Mutational analysis of a minibinder against a nucleotidyltransferase domain-containing protein

The target was a nucleotidyltransferase domain-containing protein from Acidobacteriota.

Target sequence: MPAETYEKIVALCRKYRIRELSLFGSRVRGDFNDASDYDFLVDFFPDARIGLFEFSGIQIELQDMLGHRVDLVPKIGLKPIIKNRVLSEAKIIYEG

Starting minibinder sequence: MRIYVKVEGNNVILIIFDVRDPNLFEDLKEGAKELKGIFGNVEVSVERESEYTIVLTMRPFLPEGKEKYRRFLEVVKRELLNQ

A model of the two together, with the target as the first chain:
Amino acid sequence: MPAETYEKIVALCRKYRIRELSLFGSRVRGDFNDASDYDFLVDFFPDARIGLFEFSGIQIELQDMLGHRVDLVPKIGLKPIIKNRVLSEAKIIYEG
Amino acid sequence: MRIYVKVEGNNVILIIFDVRDPNLFEDLKEGAKELKGIFGNVEVSVERESEYTIVLTMRPFLPEGKEKYRRFLEVVKRELLNQ
């Protein structure tokens, strides 16, 4: 990941009070192509006020930075059937 | 619930049909106040077209803005349909 892009992601995380942002899925496993989506796992500080529009705004900003569709998943929204696999493969890219 | 995003003239529109959540309209109206603060150069309205139909309209003040708002509303649609 280019350093300029990473710095923008860090700034976004600070703006929205993200506590932890992780990459998972094909981009971490290495079974992606140039058209593959980015899958992010996000955890917010308890005092973050994140509604539908803020959450959607984070996704669109990440898509603009990365040039690919972004699927943003809240950590508390992980379905039990996939939770262990996602958490085991996730690579932390930001900790606030 | 069925959701469409469309561009009509200078308006970028999210139309929600078959609304069953009684709180959705007020939740969208309240959230939309933050959109004006977040995006700046846009007028936002949320209207109930019927008991079961909500229309959210974004009208950019600057002509280059429509594609940005269309892409944003496609993400909003995705989130609404996913829960």

All structures and binding outcomes described here were predicted by computation, and none was measured.

(1) Carrying R20E, the binder was predicted to bind about as well as the running best, at this point the starting design. Position 20 lay in a binder loop, where neither arginine nor glutamate made a lasting contact with the target, which probably explains the tolerance of a charge reversal. The mutation was not kept.

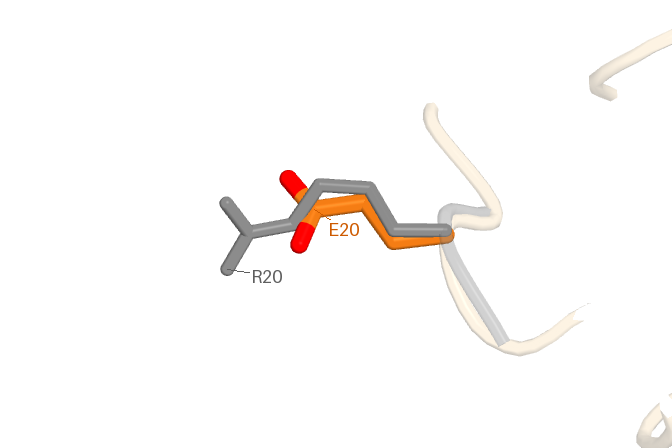
R20E, with no target residue near enough to draw; in the close-ups, old side chains are gray, new ones orange and target residues blue. In every panel, a dashed line is a polar contact in that particular model; the discussion ignores those that don't recur across predictions.

(2) For G31V, A32L and V76M, predicted binding was sharply down, and the variant was dropped. Gly31 and Ala32, in the binder's first helix, had grazed target Phe53, while Val76, in the second helix, had rested against target Leu52 and Phe53. The variant could not be placed reliably on the target. Larger side chains may have crowded the space around Phe53, although no single mutation could be blamed.

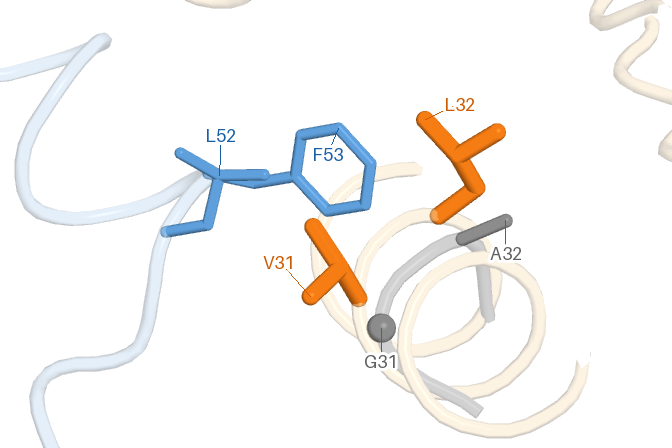
G31V and A32L near target Leu52 and Phe53, with the variant superposed on the earlier pose.

(3) With L35M, I38T and F72D, modelled binding deteriorated greatly, leaving the running best unchanged. Binder Leu35 had contacted target Phe53, Ile38 had lain against target Glu54, and Phe72 had covered target Phe53, Ser56 and Gly57. No dependable complex emerged. Burying an aspartate in place of an aromatic ring would be costly, but the accompanying mutations may also have contributed.

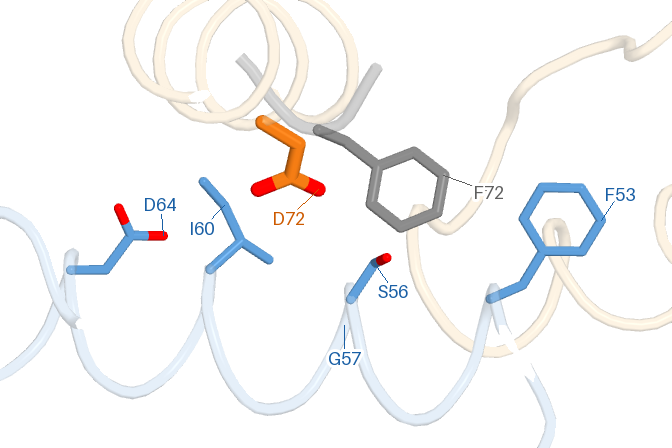
F72D near target Phe53, Ser56, Gly57, Ile60 and Asp64, with the variant superposed on the earlier pose.

(4) The F72T variant was predicted to be a much weaker binder than the running best and was rejected. Its position on the target was uncertain. Target Ser56 and Gly57 have little side-chain bulk, leaving a shallow surface beside Phe53 that suits a broad ring. Threonine, like aspartate, was probably too small and polar to cover it.

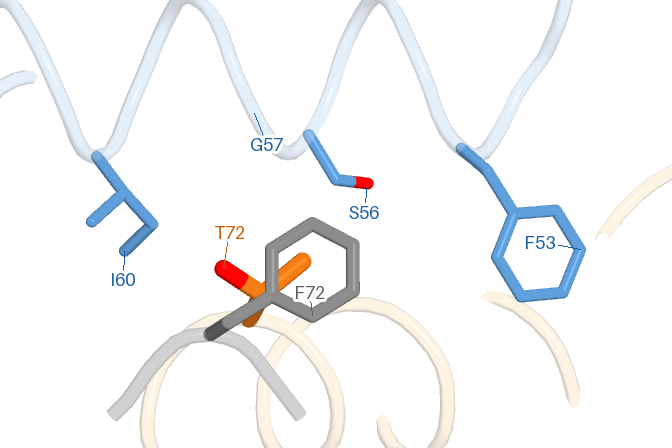
F72T with target Phe53, Ser56, Gly57 and Ile60.

(5) Carrying L56K, E79L and L80F, the binder was expected to bind far more weakly, and the variant was set aside. Leu56, on the binder's fourth strand, had met target Phe53. In the second helix, Glu79 had lain against target Leu52 and Phe55 and hydrogen-bonded to Gln59, while Leu80 had contacted target Leu52. No trustworthy pose was obtained. A lysine in this hydrophobic cluster was a plausible liability, though its effect was not isolated.

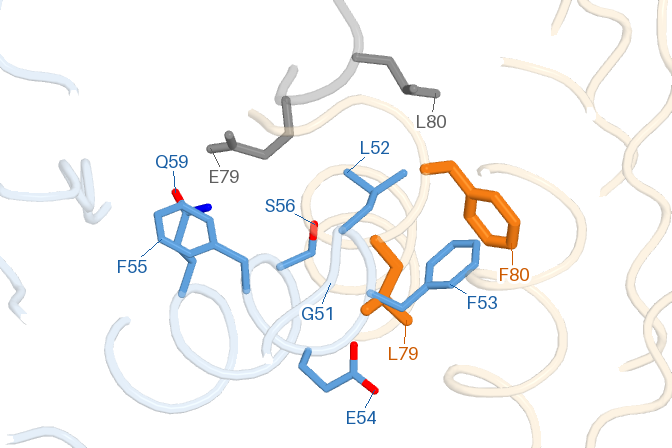
E79L and L80F near target Leu52, Phe55, Gln59 and their neighbours, with the variant superposed on the earlier pose.

(6) For E79M, computed binding fell steeply, and binder Glu79 was retained. Methionine could not reproduce the glutamate's hydrogen bond to target Gln59, yet it seemed chemically suited to target Leu52 and Phe55. With no reliable model of the complex, the contacts left the size of the loss unexplained.

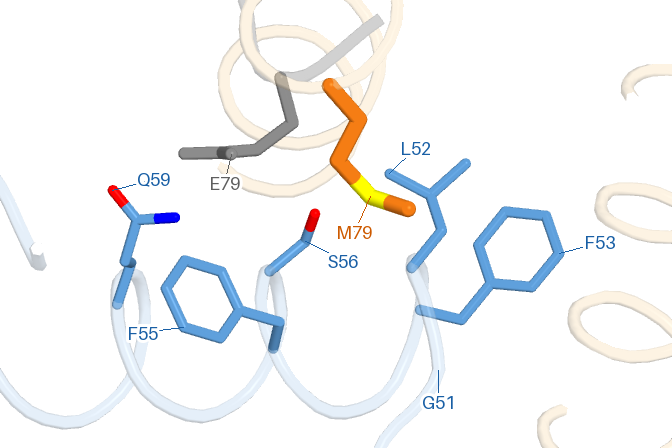
E79M near target Leu52, Phe55, Ser56 and Gln59, with the variant superposed on the earlier pose.

(7) With V75I, predicted binding improved, and the variant became the running best. In the binder's second helix, Val75 had contacted target Ser56 and Gln59; isoleucine preserved those contacts and also reached target Ile60. A salt bridge appeared between binder Lys68 and target Asp64 as well. The additional carbon probably extended the hydrophobic contact while keeping the branched shape of valine.

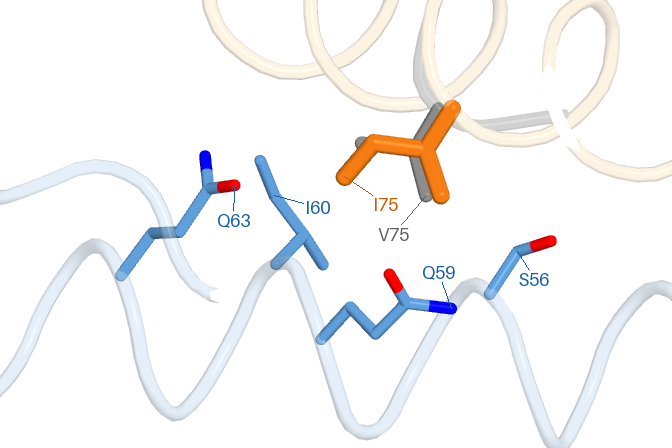
V75I with target Ser56, Gln59, Ile60 and Gln63.

(8) The variant with E34L, I38Q and L56F was modelled as a weaker binder than the running best and was not adopted. Leu34 removed a like-charge pairing of binder Glu34 with target Glu54, but hardly reached that residue. Binder Ile38 had by now been nestled against target Phe53 and Glu54, whereas Gln38 only brushed target Tyr16, Phe53 and Gly57. Binder Phe56 maintained the contact with target Phe53. Looser packing at position 38 may have outweighed any relief of repulsion.

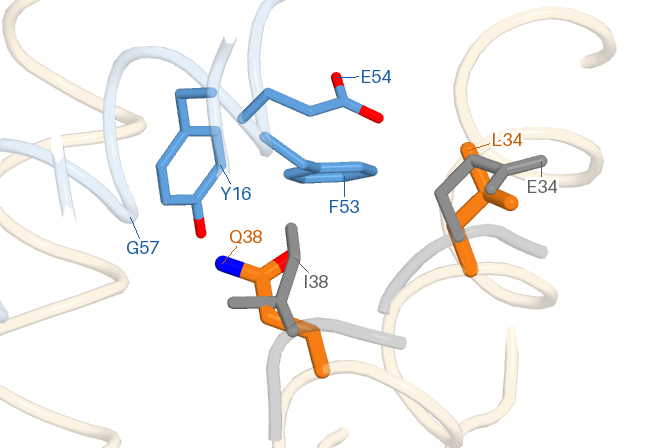
I38Q and E34L with target Tyr16, Phe53, Glu54 and Gly57.

(9) Carrying E34S, G37D and E79I, the binder was predicted to be stronger, and it replaced the running best. Ser34, in the binder's first helix, exchanged the like-charge pairing with target Glu54 for a hydrogen bond. Binder Gly37 had skimmed target Lys15, and Asp37 made no persistent contact. Binder Ile79 still lay against target Leu52 and Phe55 but gave up the hydrogen bond to Gln59, while binder Arg78 lost its hydrogen bonds to target Gln59 and the Val70 backbone. Those bonds therefore appeared dispensable in this combination. Better charge matching at position 34 and a compact hydrophobic residue at 79 could each have helped.

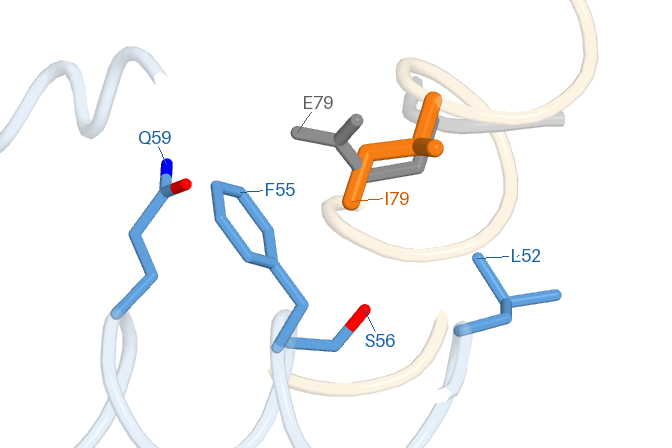
E79I with target Leu52, Phe55, Ser56 and Gln59.

(10) For A32K, I38L and L56Y, expected binding was far down, and none was carried forward. Binder Ala32 had lightly touched target Phe53, Ile38 had contacted target Phe53 and Glu54, and Leu56 had also leaned on Phe53. The variant found no convincing position on the target. Added charge, altered branching and a bulky polar ring, all around the same phenylalanine, may together have spoiled the fit.

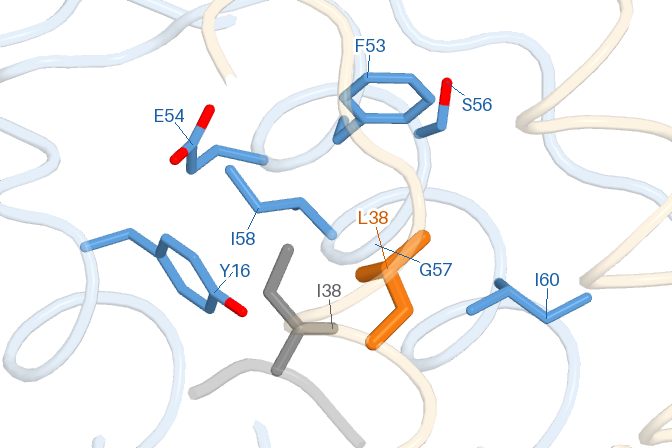
I38L near target Tyr16, Phe53, Glu54, Gly57 and their neighbours, with the variant superposed on the earlier pose.

(11) With R20E, now made in the updated background, modelled binding held steady. The binder's loop residue again stayed clear of the target in both forms, and Arg20 was retained.

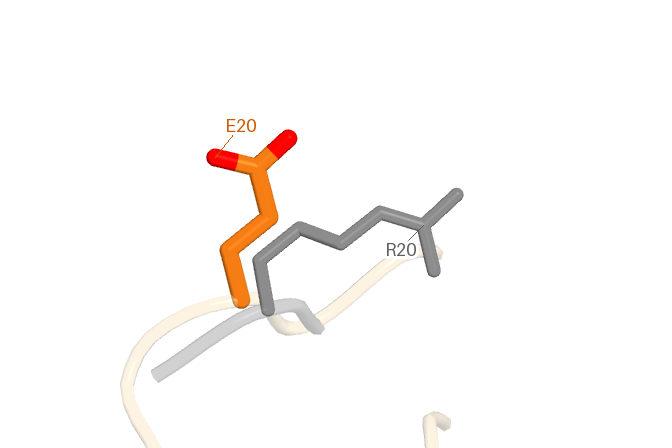
R20E, with no target residue close enough to be shown.

(12) The I75L variant was predicted to bind more weakly than the running best, so binder Ile75 stayed. Leucine still met target Gln59 and Ile60 but no longer Ser56, and binder Ile79 lost contact with target Phe55. The variant did gain a backbone hydrogen bond from binder Asp37 to target Lys15, a salt bridge from binder Lys68 to target Glu61, and packing of binder Phe72 against target Ile60. These apparently did not compensate. Branching next to the backbone, shared by valine and isoleucine, seemed to fit better over target Ser56.

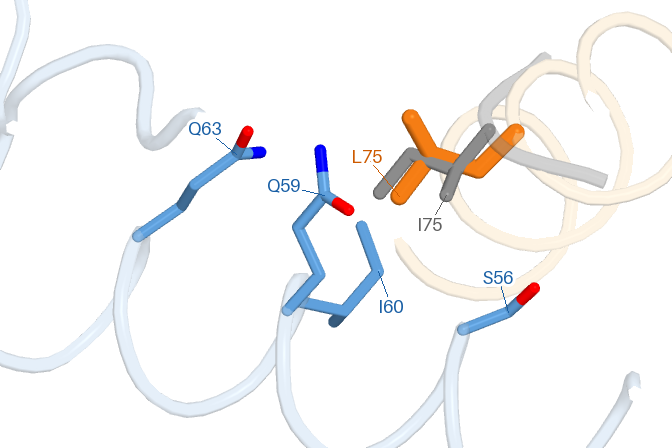
I75L with target Ser56, Gln59, Ile60 and Gln63.

(13) Carrying L35K, L56A and R78H, the binder was expected to be much weaker, and the variant was discarded. Binder Leu35 and Leu56 had both pressed against target Phe53, while binder Arg78 had sat near the like-charged target Arg69. No credible complex was modelled. Charging one leucine position and shortening the other probably stripped Phe53 of hydrophobic cover, whatever the effect of His78.

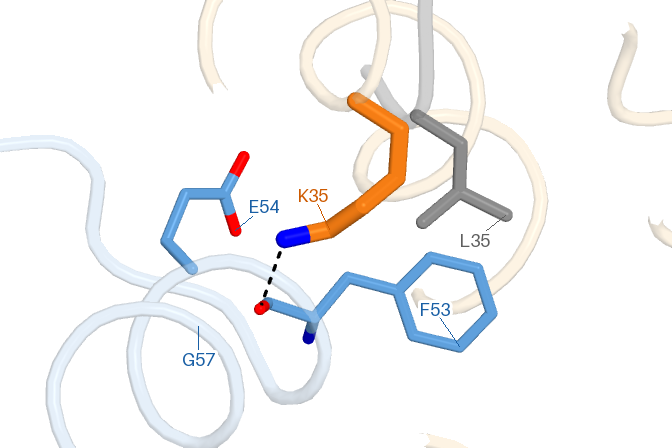
L35K with target Phe53, Glu54 and Gly57.

(14) For A32S, S34G and L35F, computed binding was down, and the running best stood. Binder Ser32 grazed target Phe53 as alanine had, and binder Phe35 contacted that ring as leucine had. Binder Gly34, however, lost the hydrogen bond to target Glu54 and scarcely touched it. That loss, or glycine's tendency to loosen a helix, could account for the decline, although a poorer fit at 32 or 35 was not excluded.

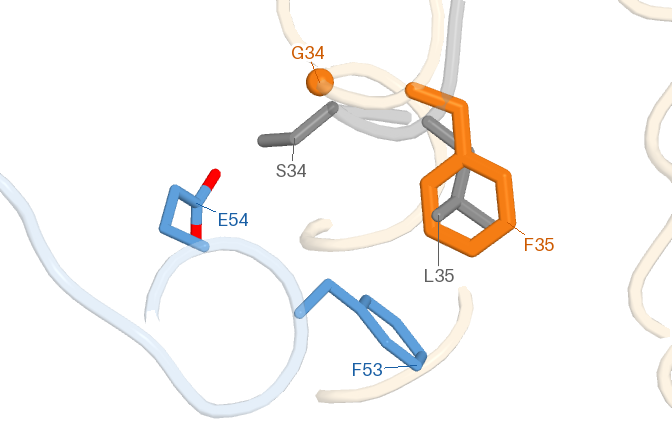
L35F and S34G with target Phe53 and Glu54.

(15) With L28E, L35R and R78W, predicted binding deteriorated severely, and the variant was rejected. Binder Leu28 and Leu35 had both contacted target Phe53. In a shifted pose, binder Glu28 lay against target Gly51, Leu52 and Phe53 and hydrogen-bonded to the Leu52 backbone, but approached the like-charged Glu54. Binder Arg35 instead met target Gly57, hydrogen-bonded to Tyr16 and formed a salt bridge with Glu61. Binder Trp78 rested on target Val73 and Pro74, replacing the arginine near target Arg69.

Binder Phe25, Ala32 and Ile38 gained packing against target Leu52, Phe53 and Gly57, respectively. However, binder Ile38 and Leu56 left target Phe53, and the salt bridge from binder Lys68 to target Asp64 was lost. The new contacts seemed a poor substitute for the hydrophobic enclosure of Phe53.

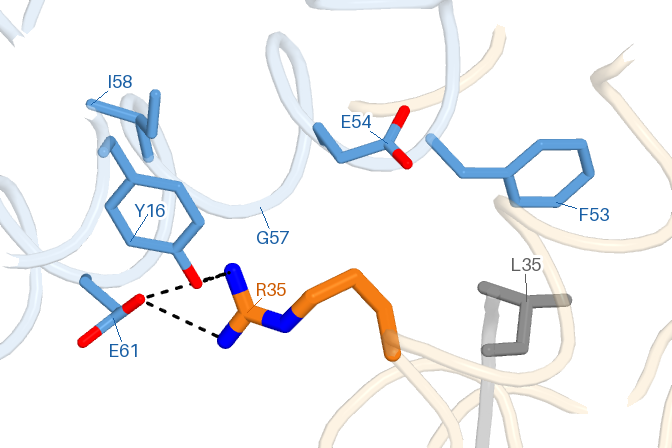
L35R with target Tyr16, Phe53, Glu54, Gly57, Ile58 and Glu61.

(16) The variant with F39L, E67D and R78N was modelled as a stronger binder and became the running best. Binder positions 39 and 67, in the first and second helices, had no stable target contact before or after. Binder Asn78 had none either, but it removed the positive charge near target Arg69. Elsewhere, binder Asp37 gained a backbone hydrogen bond to target Lys15, and binder Lys68 a salt bridge to target Glu61. Reduced repulsion was a plausible cause, though indirect effects of the other mutations remained possible.

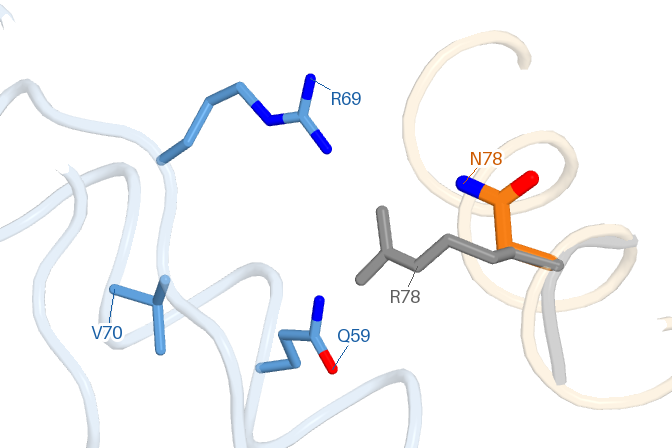
R78N with target Gln59, Arg69 and Val70.

(17) Carrying G31L, the binder was predicted to bind far more weakly, and the mutation was not kept. Binder Gly31 had only just touched target Phe53, and with leucine no reliable pose was found. As in variant 2, a side chain at this position probably occupied space needed by the target's ring. A faint contact thus need not mean that there is room to grow.

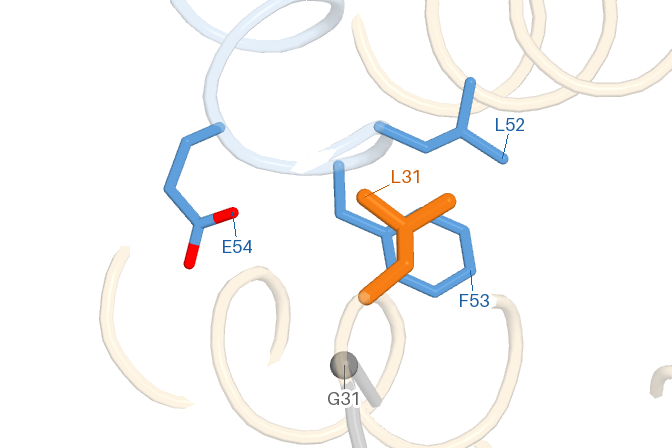
G31L near target Leu52, Phe53 and Glu54, with the variant superposed on the earlier pose.

(18) For D27G, L35I and E49P, expected binding dropped sharply, leaving the running best in place. Of the replaced binder residues, only Leu35 had consistently contacted the target, at Phe53, and the variant's placement was uncertain. Glycine at 27 in the first helix and proline at 49 in the third strand could have destabilized the binder's fold, but the contacts did not identify a cause.

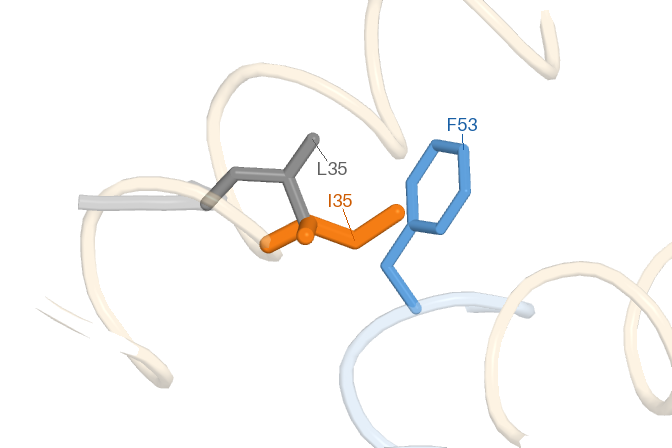
L35I near target Phe53, with the variant superposed on the earlier pose.

(19) With D18E, L35I and K66V, computed binding was essentially unchanged, and the variant was not adopted. Binder positions 18, in a loop, and 66, in the second helix, stayed out of regular contact with the target. Binder Ile35 contacted target Phe53 as leucine had, while the backbone hydrogen bond from binder Asp37 to target Lys15 disappeared. Isoleucine therefore seemed acceptable at 35, pointing to D27G, E49P or both as the likelier problem in variant 18.

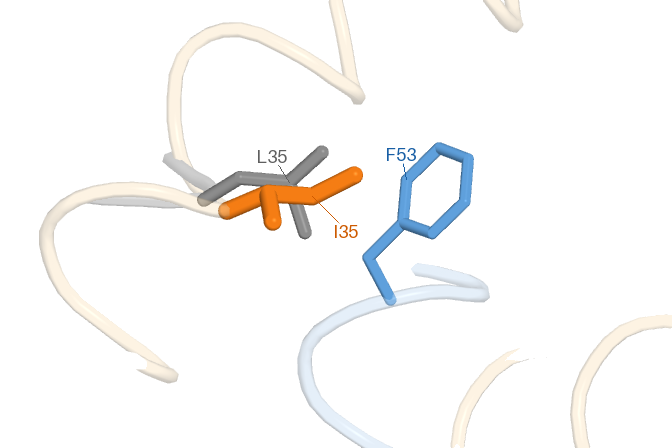
L35I with target Phe53.

The best design overall was variant 16, which carried E34S, G37D, F39L, E67D, V75I, R78N and E79I. Its interface was modelled with confidence, and it was predicted to bind far better than the starting design.

Final minibinder sequence: MRIYVKVEGNNVILIIFDVRDPNLFEDLKEGAKSLKDILGNVEVSVERESEYTIVLTMRPFLPEGKDKYRRFLEIVKNILLNQ

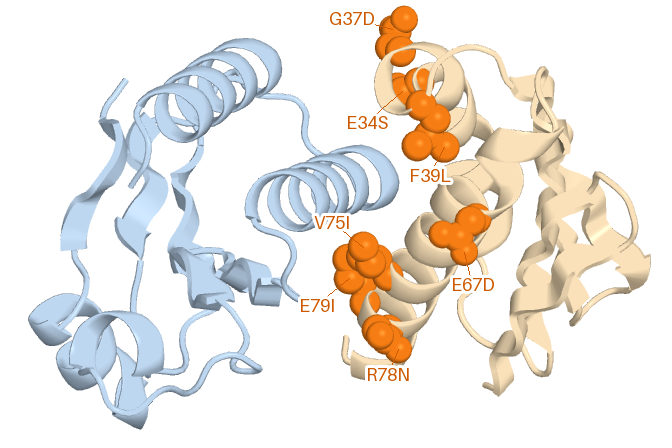
The final complex, with the target in pale blue, the binder in pale orange and side chains differing from the start as orange spheres.

The predictions favored a hydrophobic enclosure for target Phe53, built from binder Leu28, Leu35, Ile38, Leu56, Phe72 and Val76. Within it, they favored glycine at 31 to leave room and an aromatic ring at 72 to extend over target Ser56 and Gly57, while leucine or isoleucine served at 35. Along the binder's second helix, isoleucine at 75 was preferred to valine or leucine for covering target Ser56, Gln59 and Ile60. Binder Ile79 and Leu80 covered target Leu52, with Ile79 also reaching Phe55.

At the edges, the favored design offered a small hydrogen-bonding side chain at binder position 34 to target Glu54, and a neutral residue at 78 to avoid repelling target Arg69. Positively charged binder Lys68 and Arg71 lay against target Ile60 and paired with target Asp64, and Lys68 also paired with Glu61. The predictions argued against bulk at binder position 31, small polar residues at 72 and methionine at 79. On the evidence of combined mutations only, they also disfavored charges within the enclosure of target Phe53 and glycine or proline substitutions in the binder's helices and strands.